Biochemist: How does an antibody grip a surface that mixes charged side chains, an aromatic ring and exposed backbone? That is the problem at this site on Intracellular protease 1, where any polar group that gives up water needs a new partner.

The target sequence is: MKIAFVIYDGITLLDFAGVFDPITRLKTMGFRYDLRWDLCARKDTIRSTEGVTFTASRVDNNLAEYDYVIVPGETG

The starting Fv is: VH: EVQLQESGAELMKPGASVKISCKATGYTSTNSLIEWIKQRPGHSLEWIGEIWPNSGSAYYNEKVKGKVTFTADASSNTAYMQLSSLTSEDSAVYYCARIEYNYVYWGQGTTLTVSS VL: DIELTQSPATLSVTPGDSVSLSCRASQSYGGLLHWYQQKSHESPRLLIKYVNRLESGIPSRFSGSGSGTDFTLSINSVETEDFGVYFCQQNTVYSSTFGGGTKLDIK

This is the structural model for those sequences.
């Protein structure tokens, strides 16, 4: 199972962690050894609203190659 | 039980290309991950990369950039690894590993010998 | 890349001894370390996933522990079938990497 987590400028840490942490625990807790993911963005680095910098693992890649595409919420 | 069968041993000349296959048989999942691992004699295991056969999505170790290409035929449960521009450094045993959920299956290995 | 350094390179023991094999990561990466056994002329065999989760069919004398950058494979009362080479692996960060191996020899 391959997942794209879409990250972008203005993402909140809570929105990101609220989907990233539970889903990646499927692998780290031993339920899905075949789980893989990428942090996908439009540029190499993005900044959260809190000023935290994230490094993308993929930039402008084809999201059709993923089984699931997850866009964490945006800053309200 | 899934079983992986790799293609037979290969003896190649420098500069040639070779394509190694990894066929899964038995009760298989419809979406699996195939990993390729290199082991030179007396050396550790080296991860070459991985492919999702259904989508063709692949990751390559940066150290093999331009050397290796993964392909797959999901309908036949067969993955392929092509090595190009062979050198003596490519002489090794090449393993495929198939990952389905929490199950890991290993092929028997394909011995590649590149001799001048 | 996360480099995994295994020590010792070779460990000679008598059957019945208890041993610990070390694997050290070049940086912390979330603790997804796995252990393989490889006997001569065989494919690698997965022993432990996720630091401490024994695979089905692996004897309970094998155990794993560690966190951060330091991980250990322990074998309580080594048996003759346990001799071979042991590799650690991480697959949390691309590229996936293996340690250099520890050879467990009969003394």
């Amino acid at each position: 199972m391959k997942i794209a987590f879409v990250i972008y400028d203005g993402i909140t840490l809570l929105d990101f962690a609220g989907v990233f942490d539970p889903i990646t625990r499927l692998k780290t807790m031993g339920f899905r050894y075949d789980l893989r993911w990428d942090l996908c963005a439009r540029k190499d680095t993005i900044r959260s609203t809190e000023g935290v910098t994230f490094t993308a693992s993929r930039v402008d890649n084809n999201l059709a190659e993923y089984d699931y595409v997850i866009v964490p919420g945006e800053t309200g | 039980e899934v079983q992986l069968q790799e293609s037979g041993a290969e003896l190649m000349k420098p500069g040639a290309s070779v394509k190694i296959s990894c066929k899964a048989t038995g009760y298989t999942s419809t979406n699996s991950l195939i990993e390729w691992i290199k082991q030179r004699p007396g050396h550790s295991l080296e991860w070459i990369g991985e492919i999702w056969p259904n989508s063709g999505s692949a990751y390559y170790n940066e150290k093999v950039k331009g050397k290796v290409t993964f392909t797959a035929d999901a309908s036949s449960n067969t993955a392929y690894m092509q090595l190009s521009s062979l050198t003596s450094e490519d002489s090794a045993v090449y393993y495929c590993a198939r990952i389905e959920y929490n199950y890991v299956y290993w092929g028997q290995g394909t011995t590649l010998t590149v001799s001048s | 890349d996360i480099e995994l350094t295994q020590s010792p390179a070779t460990l000679s023991v008598t059957p019945g001894d208890s041993v610990s094999l070390s694997c050290r990561a070049s940086q912390s990466y979330g603790g997804l370390l796995h252990w393989y056994q490889q006997k001569s002329h065989e494919s690698p065999r997965l022993l432990i996933k996720y630091v401490n989760r024994l695979e089905s069919g692996i004897p309970s004398r094998f155990s794993g522990s560690g966190s951060g950058t330091d991980f250990t494979l322990s074998i309580n009362s080594v048996e003759t079938e346990d001799f071979g080479v042991y590799f650690c692996q991480q697959n949390t960060v691309y590229s996936s990497t293996f340690g250099g191996g520890t050879k467990l020899d009969i003394k």

Structural biologist: The structures and outcomes are all predictions, with no measured affinities behind them. Numbering is sequential along each chain, with H: for heavy, L: for light and no prefix for the target.

The site runs from a helix bearing Lys27 to Met29, through a loop from Gly30 to Asp34, into a strand bearing Arg36, with Met1, Lys2 and Glu65 nearby. Initially, H:Glu35 and H:Glu50 form salt bridges with Arg36, while both chains surround Tyr33.

Biochemist: The first step is L:K49D, a charge reversal in the framework. What happens?

Structural biologist: L:K49D is predicted to stabilize the complex and becomes the reference. The lysine only packs against Tyr33, whereas the aspartate also hydrogen-bonds to it. A carboxylate is a good acceptor for a tyrosine hydroxyl, which plausibly explains the gain. Nearby, L:Arg53 trades its bond to the Met29 backbone for packing on Gly30.

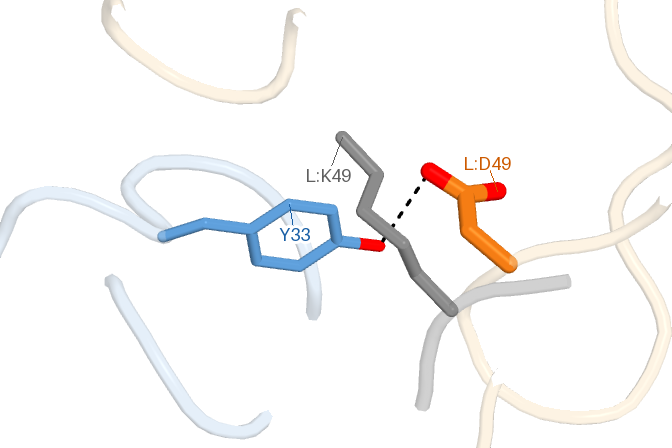
L:K49D beside Tyr33, with the old side chain in gray, the new one in orange and target residues in blue. In every panel, a dashed line is a polar contact in that particular model; some don't hold up in repeat predictions, and the text doesn't count them.

Biochemist: What about H:I99V in CDR-H3?

Structural biologist: It ranks lower, so isoleucine stays. Both residues lie against Tyr33 and Asp34, but valine is a carbon shorter and may fill the space less well. New contacts elsewhere, including H:Tyr59 with Lys2 and Asp38, do not compensate.

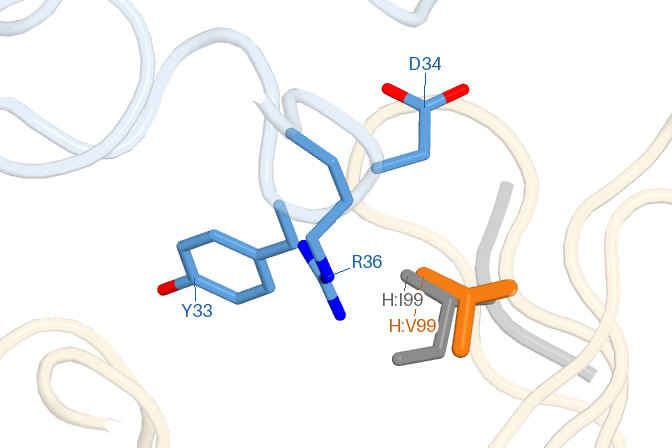
H:I99V with Tyr33, Asp34 and Arg36.

Biochemist: How do H:W52Y in CDR-H2 and L:T92M in CDR-L3 fare together?

Structural biologist: The pair outperforms the reference in silico, and both are carried forward. H:Trp52 packs on Met1, Lys2, Asp34 and Arg36. Tyrosine keeps most of that packing and adds hydrogen bonds to the backbone of Met1, Asp34 and Arg36. L:Met92 retains the threonine's backbone bond to Lys27, while its longer, flexible side chain settles against Lys27, Thr28 and Trp37. H:Tyr101 loses a main-chain bond to Asp34. Either replacement could supply the gain, and this step cannot separate them.

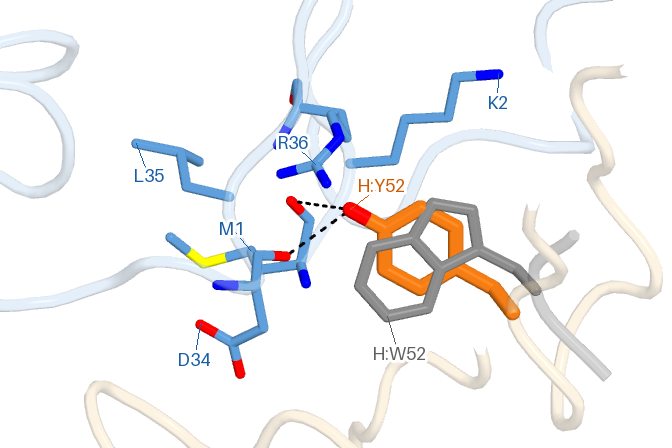
H:W52Y with Met1, Lys2, Asp34, Leu35 and Arg36.

Biochemist: And H:E50G, in CDR-H2?

Structural biologist: Predicted binding is far weaker, and the glutamate is retained. It forms a salt bridge with Arg36, which glycine cannot do. The variant has no reliable modelled arrangement, so its contacts are unknown, but I infer that this charge pair is an anchor.

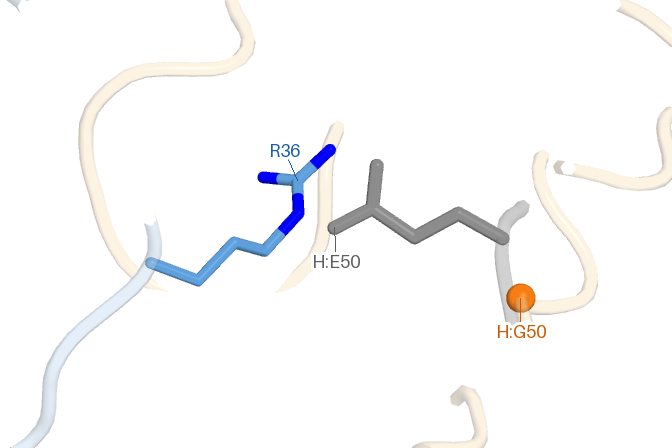
H:E50G with Arg36.

Biochemist: What does an aromatic ring do in H:I99F?

Structural biologist: It is strongly disfavored by the calculation, leaving the reference unchanged. Phenylalanine touches Tyr33 and Asp34 just as isoleucine does, but the light chain's contacts shift. L:Leu32 leaves Lys27 and Tyr33, and L:Tyr50 exchanges Met29 for Lys27, Thr28 and Tyr33. The ring may be too bulky to fit without disturbing its neighbors.

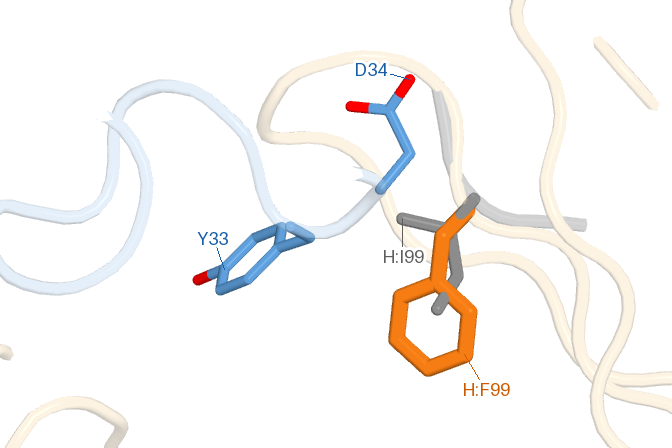
H:I99F with Tyr33 and Asp34.

Biochemist: How does L:Y50H in CDR-L2 compare?

Structural biologist: It ranks higher and joins the reference. The tyrosine rests on Met29 and Gly30, where the helix ends. Histidine keeps that packing and adds hydrogen bonds to the Thr28 and Met29 backbone. Helix ends often expose carbonyls, so those bonds could help, but so could simply having a smaller side chain.

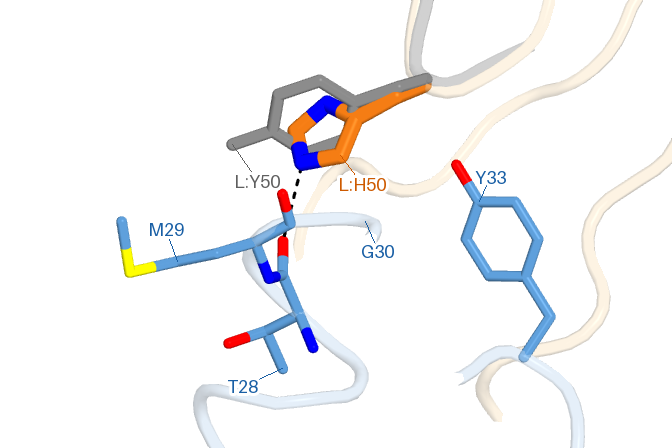
L:Y50H with Thr28, Met29, Gly30 and Tyr33.

Biochemist: What comes of H:N102M in CDR-H3?

Structural biologist: Predicted binding is essentially unchanged, and asparagine stays. It bonds to the Gly30 backbone and packs on Phe31 and Tyr33. Methionine keeps only the packing, which suggests that the bond is dispensable or that a more hydrophobic surface offsets its loss.

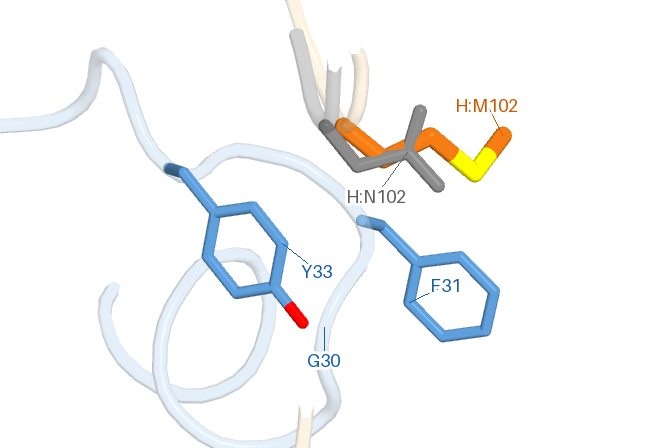
H:N102M with Gly30, Phe31 and Tyr33.

Biochemist: Suppose H:S29L in CDR-H1 is combined with H:I99V?

Structural biologist: The combination underperforms in silico, and neither is kept. Neither serine nor leucine at H:29 makes lasting contact with the target. Valine still touches Tyr33 and Asp34, while H:Asn102 loses its bond to Gly30. Since valine alone ranks lower too, it is the likelier cause, though the leucine's own effect is unresolved.

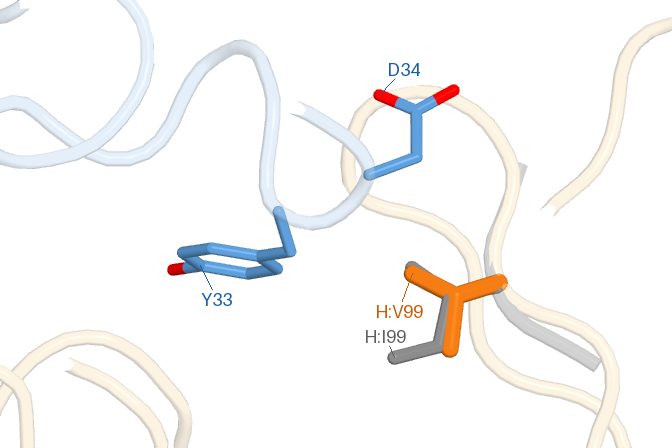
H:I99V with Tyr33 and Asp34.

Biochemist: What is the result of H:Y52I?

Structural biologist: It is predicted to destabilize the complex, so tyrosine remains. Isoleucine reaches only Lys2, giving up the bonds to the target backbone and the packing on Met1 and Arg36. The contacts of H:Ser57 with Glu65 and L:Tyr94 with Arg36 also disappear. A short aliphatic side chain seems unable to replace the ring and its hydroxyl.

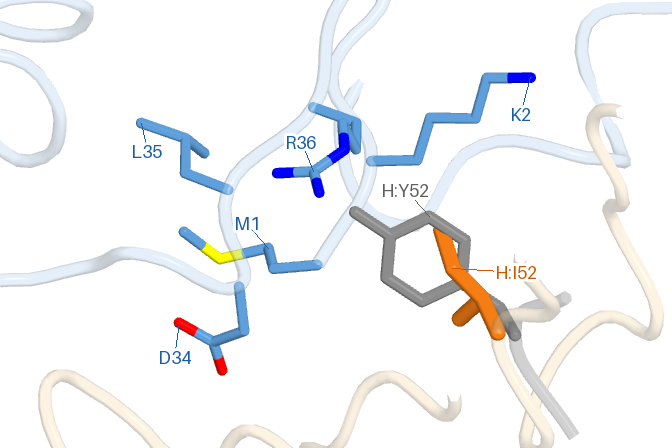
H:Y52I with Met1, Lys2, Asp34, Leu35 and Arg36.

Biochemist: And L:Y94L, in CDR-L3?

Structural biologist: It ranks about level with the reference, which keeps its tyrosine. Both side chains lie against Arg36, so an aromatic ring appears unnecessary here. H:Asn102 gains a main-chain bond to Phe31 and L:Leu32 reaches Thr28, without a net benefit.

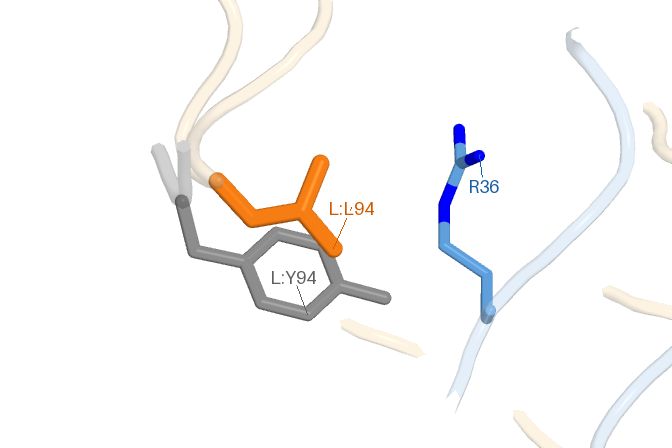
L:Y94L with Arg36.

Biochemist: Where does H:S57Y in CDR-H2 land?

Structural biologist: The calculation disfavors it, and serine is retained. The small hydroxyl hydrogen-bonds to Lys2 and Glu65. Tyrosine merely packs against those residues and bonds to Arg58 instead. That charged pair is probably better served by a compact polar group than by a ring.

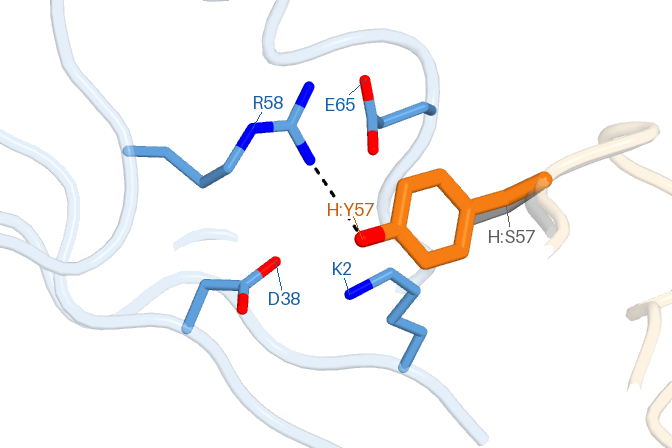
H:S57Y with Lys2, Asp38, Arg58 and Glu65.

Biochemist: What about introducing a charge with H:I99R?

Structural biologist: It ranks far lower and is dropped. Arginine touches Tyr33 but loses the isoleucine's contact with Asp34, forming no salt bridge there. H:Glu35 also loses Arg36, H:Tyr52 its bond to Met1, and H:Ser57 its bond to Glu65, despite new heavy-chain contacts with Lys2. With valine and phenylalanine, this suggests a snug space suited to isoleucine's size and lack of charge.

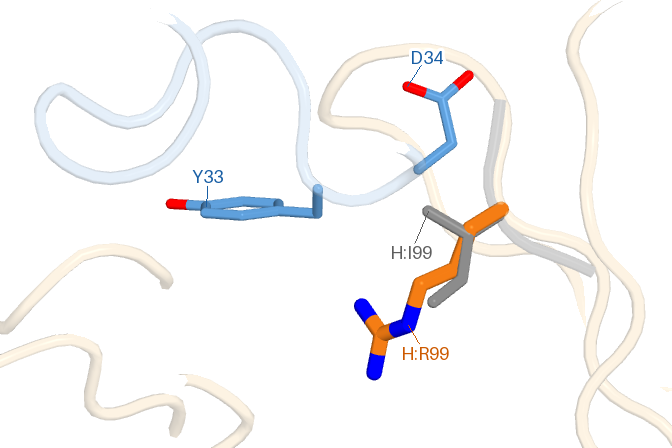
H:I99R with Tyr33 and Asp34.

Biochemist: How does L:H50A do?

Structural biologist: It is neither favored nor disfavored, so histidine stays. Alanine gives up the bonds to Thr28 and Met29 and the packing on Met29 and Gly30, and only grazes Tyr33, while L:Leu32 picks up Thr28. The histidine's bonds therefore seem to add little overall. Its advantage over tyrosine may owe more to reduced bulk.

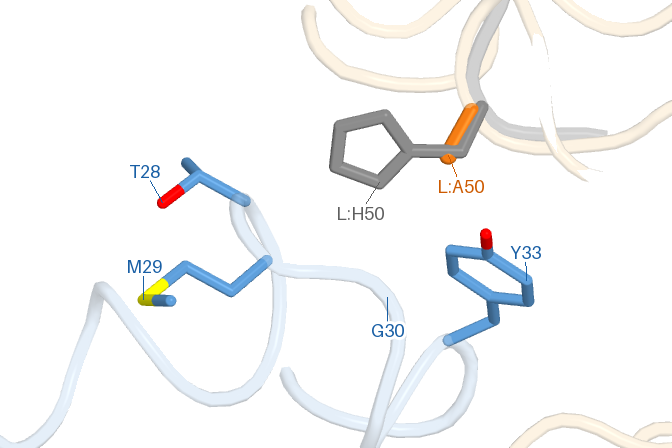
L:H50A with Thr28, Met29, Gly30 and Tyr33.

Biochemist: What follows from L:N91G in CDR-L3?

Structural biologist: Predicted binding is weaker, and the reference holds. The asparagine makes a backbone hydrogen bond to Lys27, whereas glycine has no persistent target contact. L:Met92 also loses Lys27 and Thr28, and L:Leu32 shifts from Tyr33 to Thr28, although H:Tyr59 gains Lys2. Glycine has the same backbone groups, so I suspect its flexibility lets the loop slip out of position.

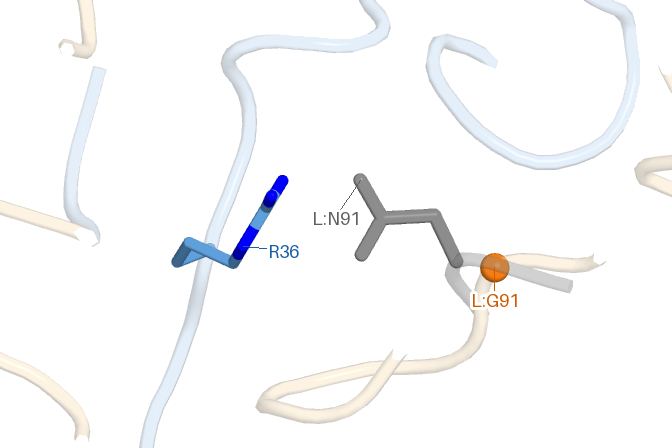
L:N91G with Arg36.

Biochemist: And H:N102G?

Structural biologist: It underperforms in silico and is not adopted. Glycine makes a main-chain bond to Phe31, but the bond to Gly30 and the packing on Phe31 and Tyr33 are gone, and L:His50 leaves Gly30. Methionine is tolerated without the Gly30 bond, so lost packing or a looser loop is the more likely explanation.

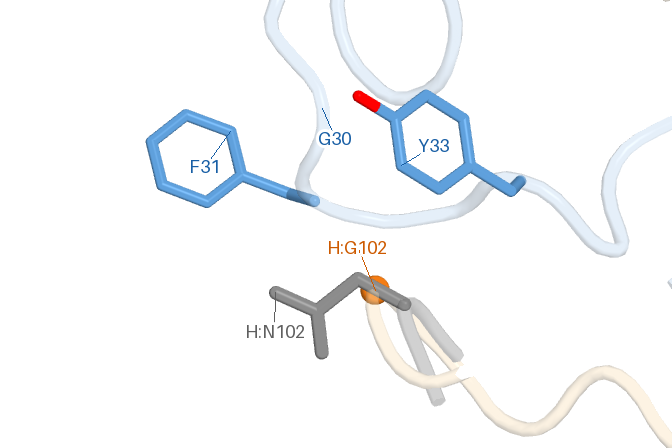
H:N102G with Gly30, Phe31 and Tyr33.

Biochemist: Which design is best overall?

Structural biologist: The one carrying H:W52Y, L:K49D, L:Y50H and L:T92M. It ranks far higher than the start, though confidence in its modelled interface is only moderate.

Its sequence is: VH: EVQLQESGAELMKPGASVKISCKATGYTSTNSLIEWIKQRPGHSLEWIGEIYPNSGSAYYNEKVKGKVTFTADASSNTAYMQLSSLTSEDSAVYYCARIEYNYVYWGQGTTLTVSS VL: DIELTQSPATLSVTPGDSVSLSCRASQSYGGLLHWYQQKSHESPRLLIDHVNRLESGIPSRFSGSGSGTDFTLSINSVETEDFGVYFCQQNMVYSSTFGGGTKLDIK

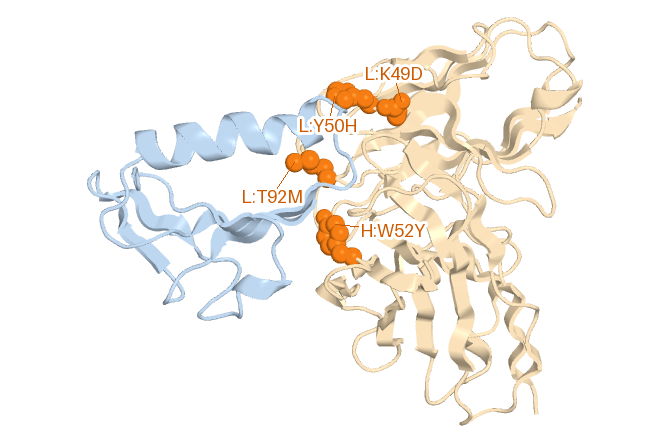
The whole final complex, with the target in pale blue, the binder in pale orange and side chains that differ from the start as orange spheres.

Biochemist: What does this target want from a binder, then?

Structural biologist: The predictions favor an interface built around Arg36 and Tyr33. Arg36 is met by carboxylates at H:50 and H:35, though only H:50 is probed directly. Tyr33 is best served by isoleucine at H:99, an acceptor such as aspartate at L:49, and a side chain at H:102 that can pack against it, whether asparagine or methionine.

They also favor tyrosine at H:52 to reach the target backbone, a small hydroxyl at H:57 for Lys2 and Glu65, and asparagine at L:91 near Lys27. Methionine at L:92 fits, though its benefit is seen only alongside H:Tyr52. There is more freedom at L:50, which accepts histidine or alanine, and at L:94, which accepts tyrosine or leucine.

The calculations argue against glycine at H:50, H:102 or L:91, isoleucine at H:52 and tyrosine at H:57. At H:99, they disfavor a smaller side chain and, far more strongly, a bulky or positively charged one.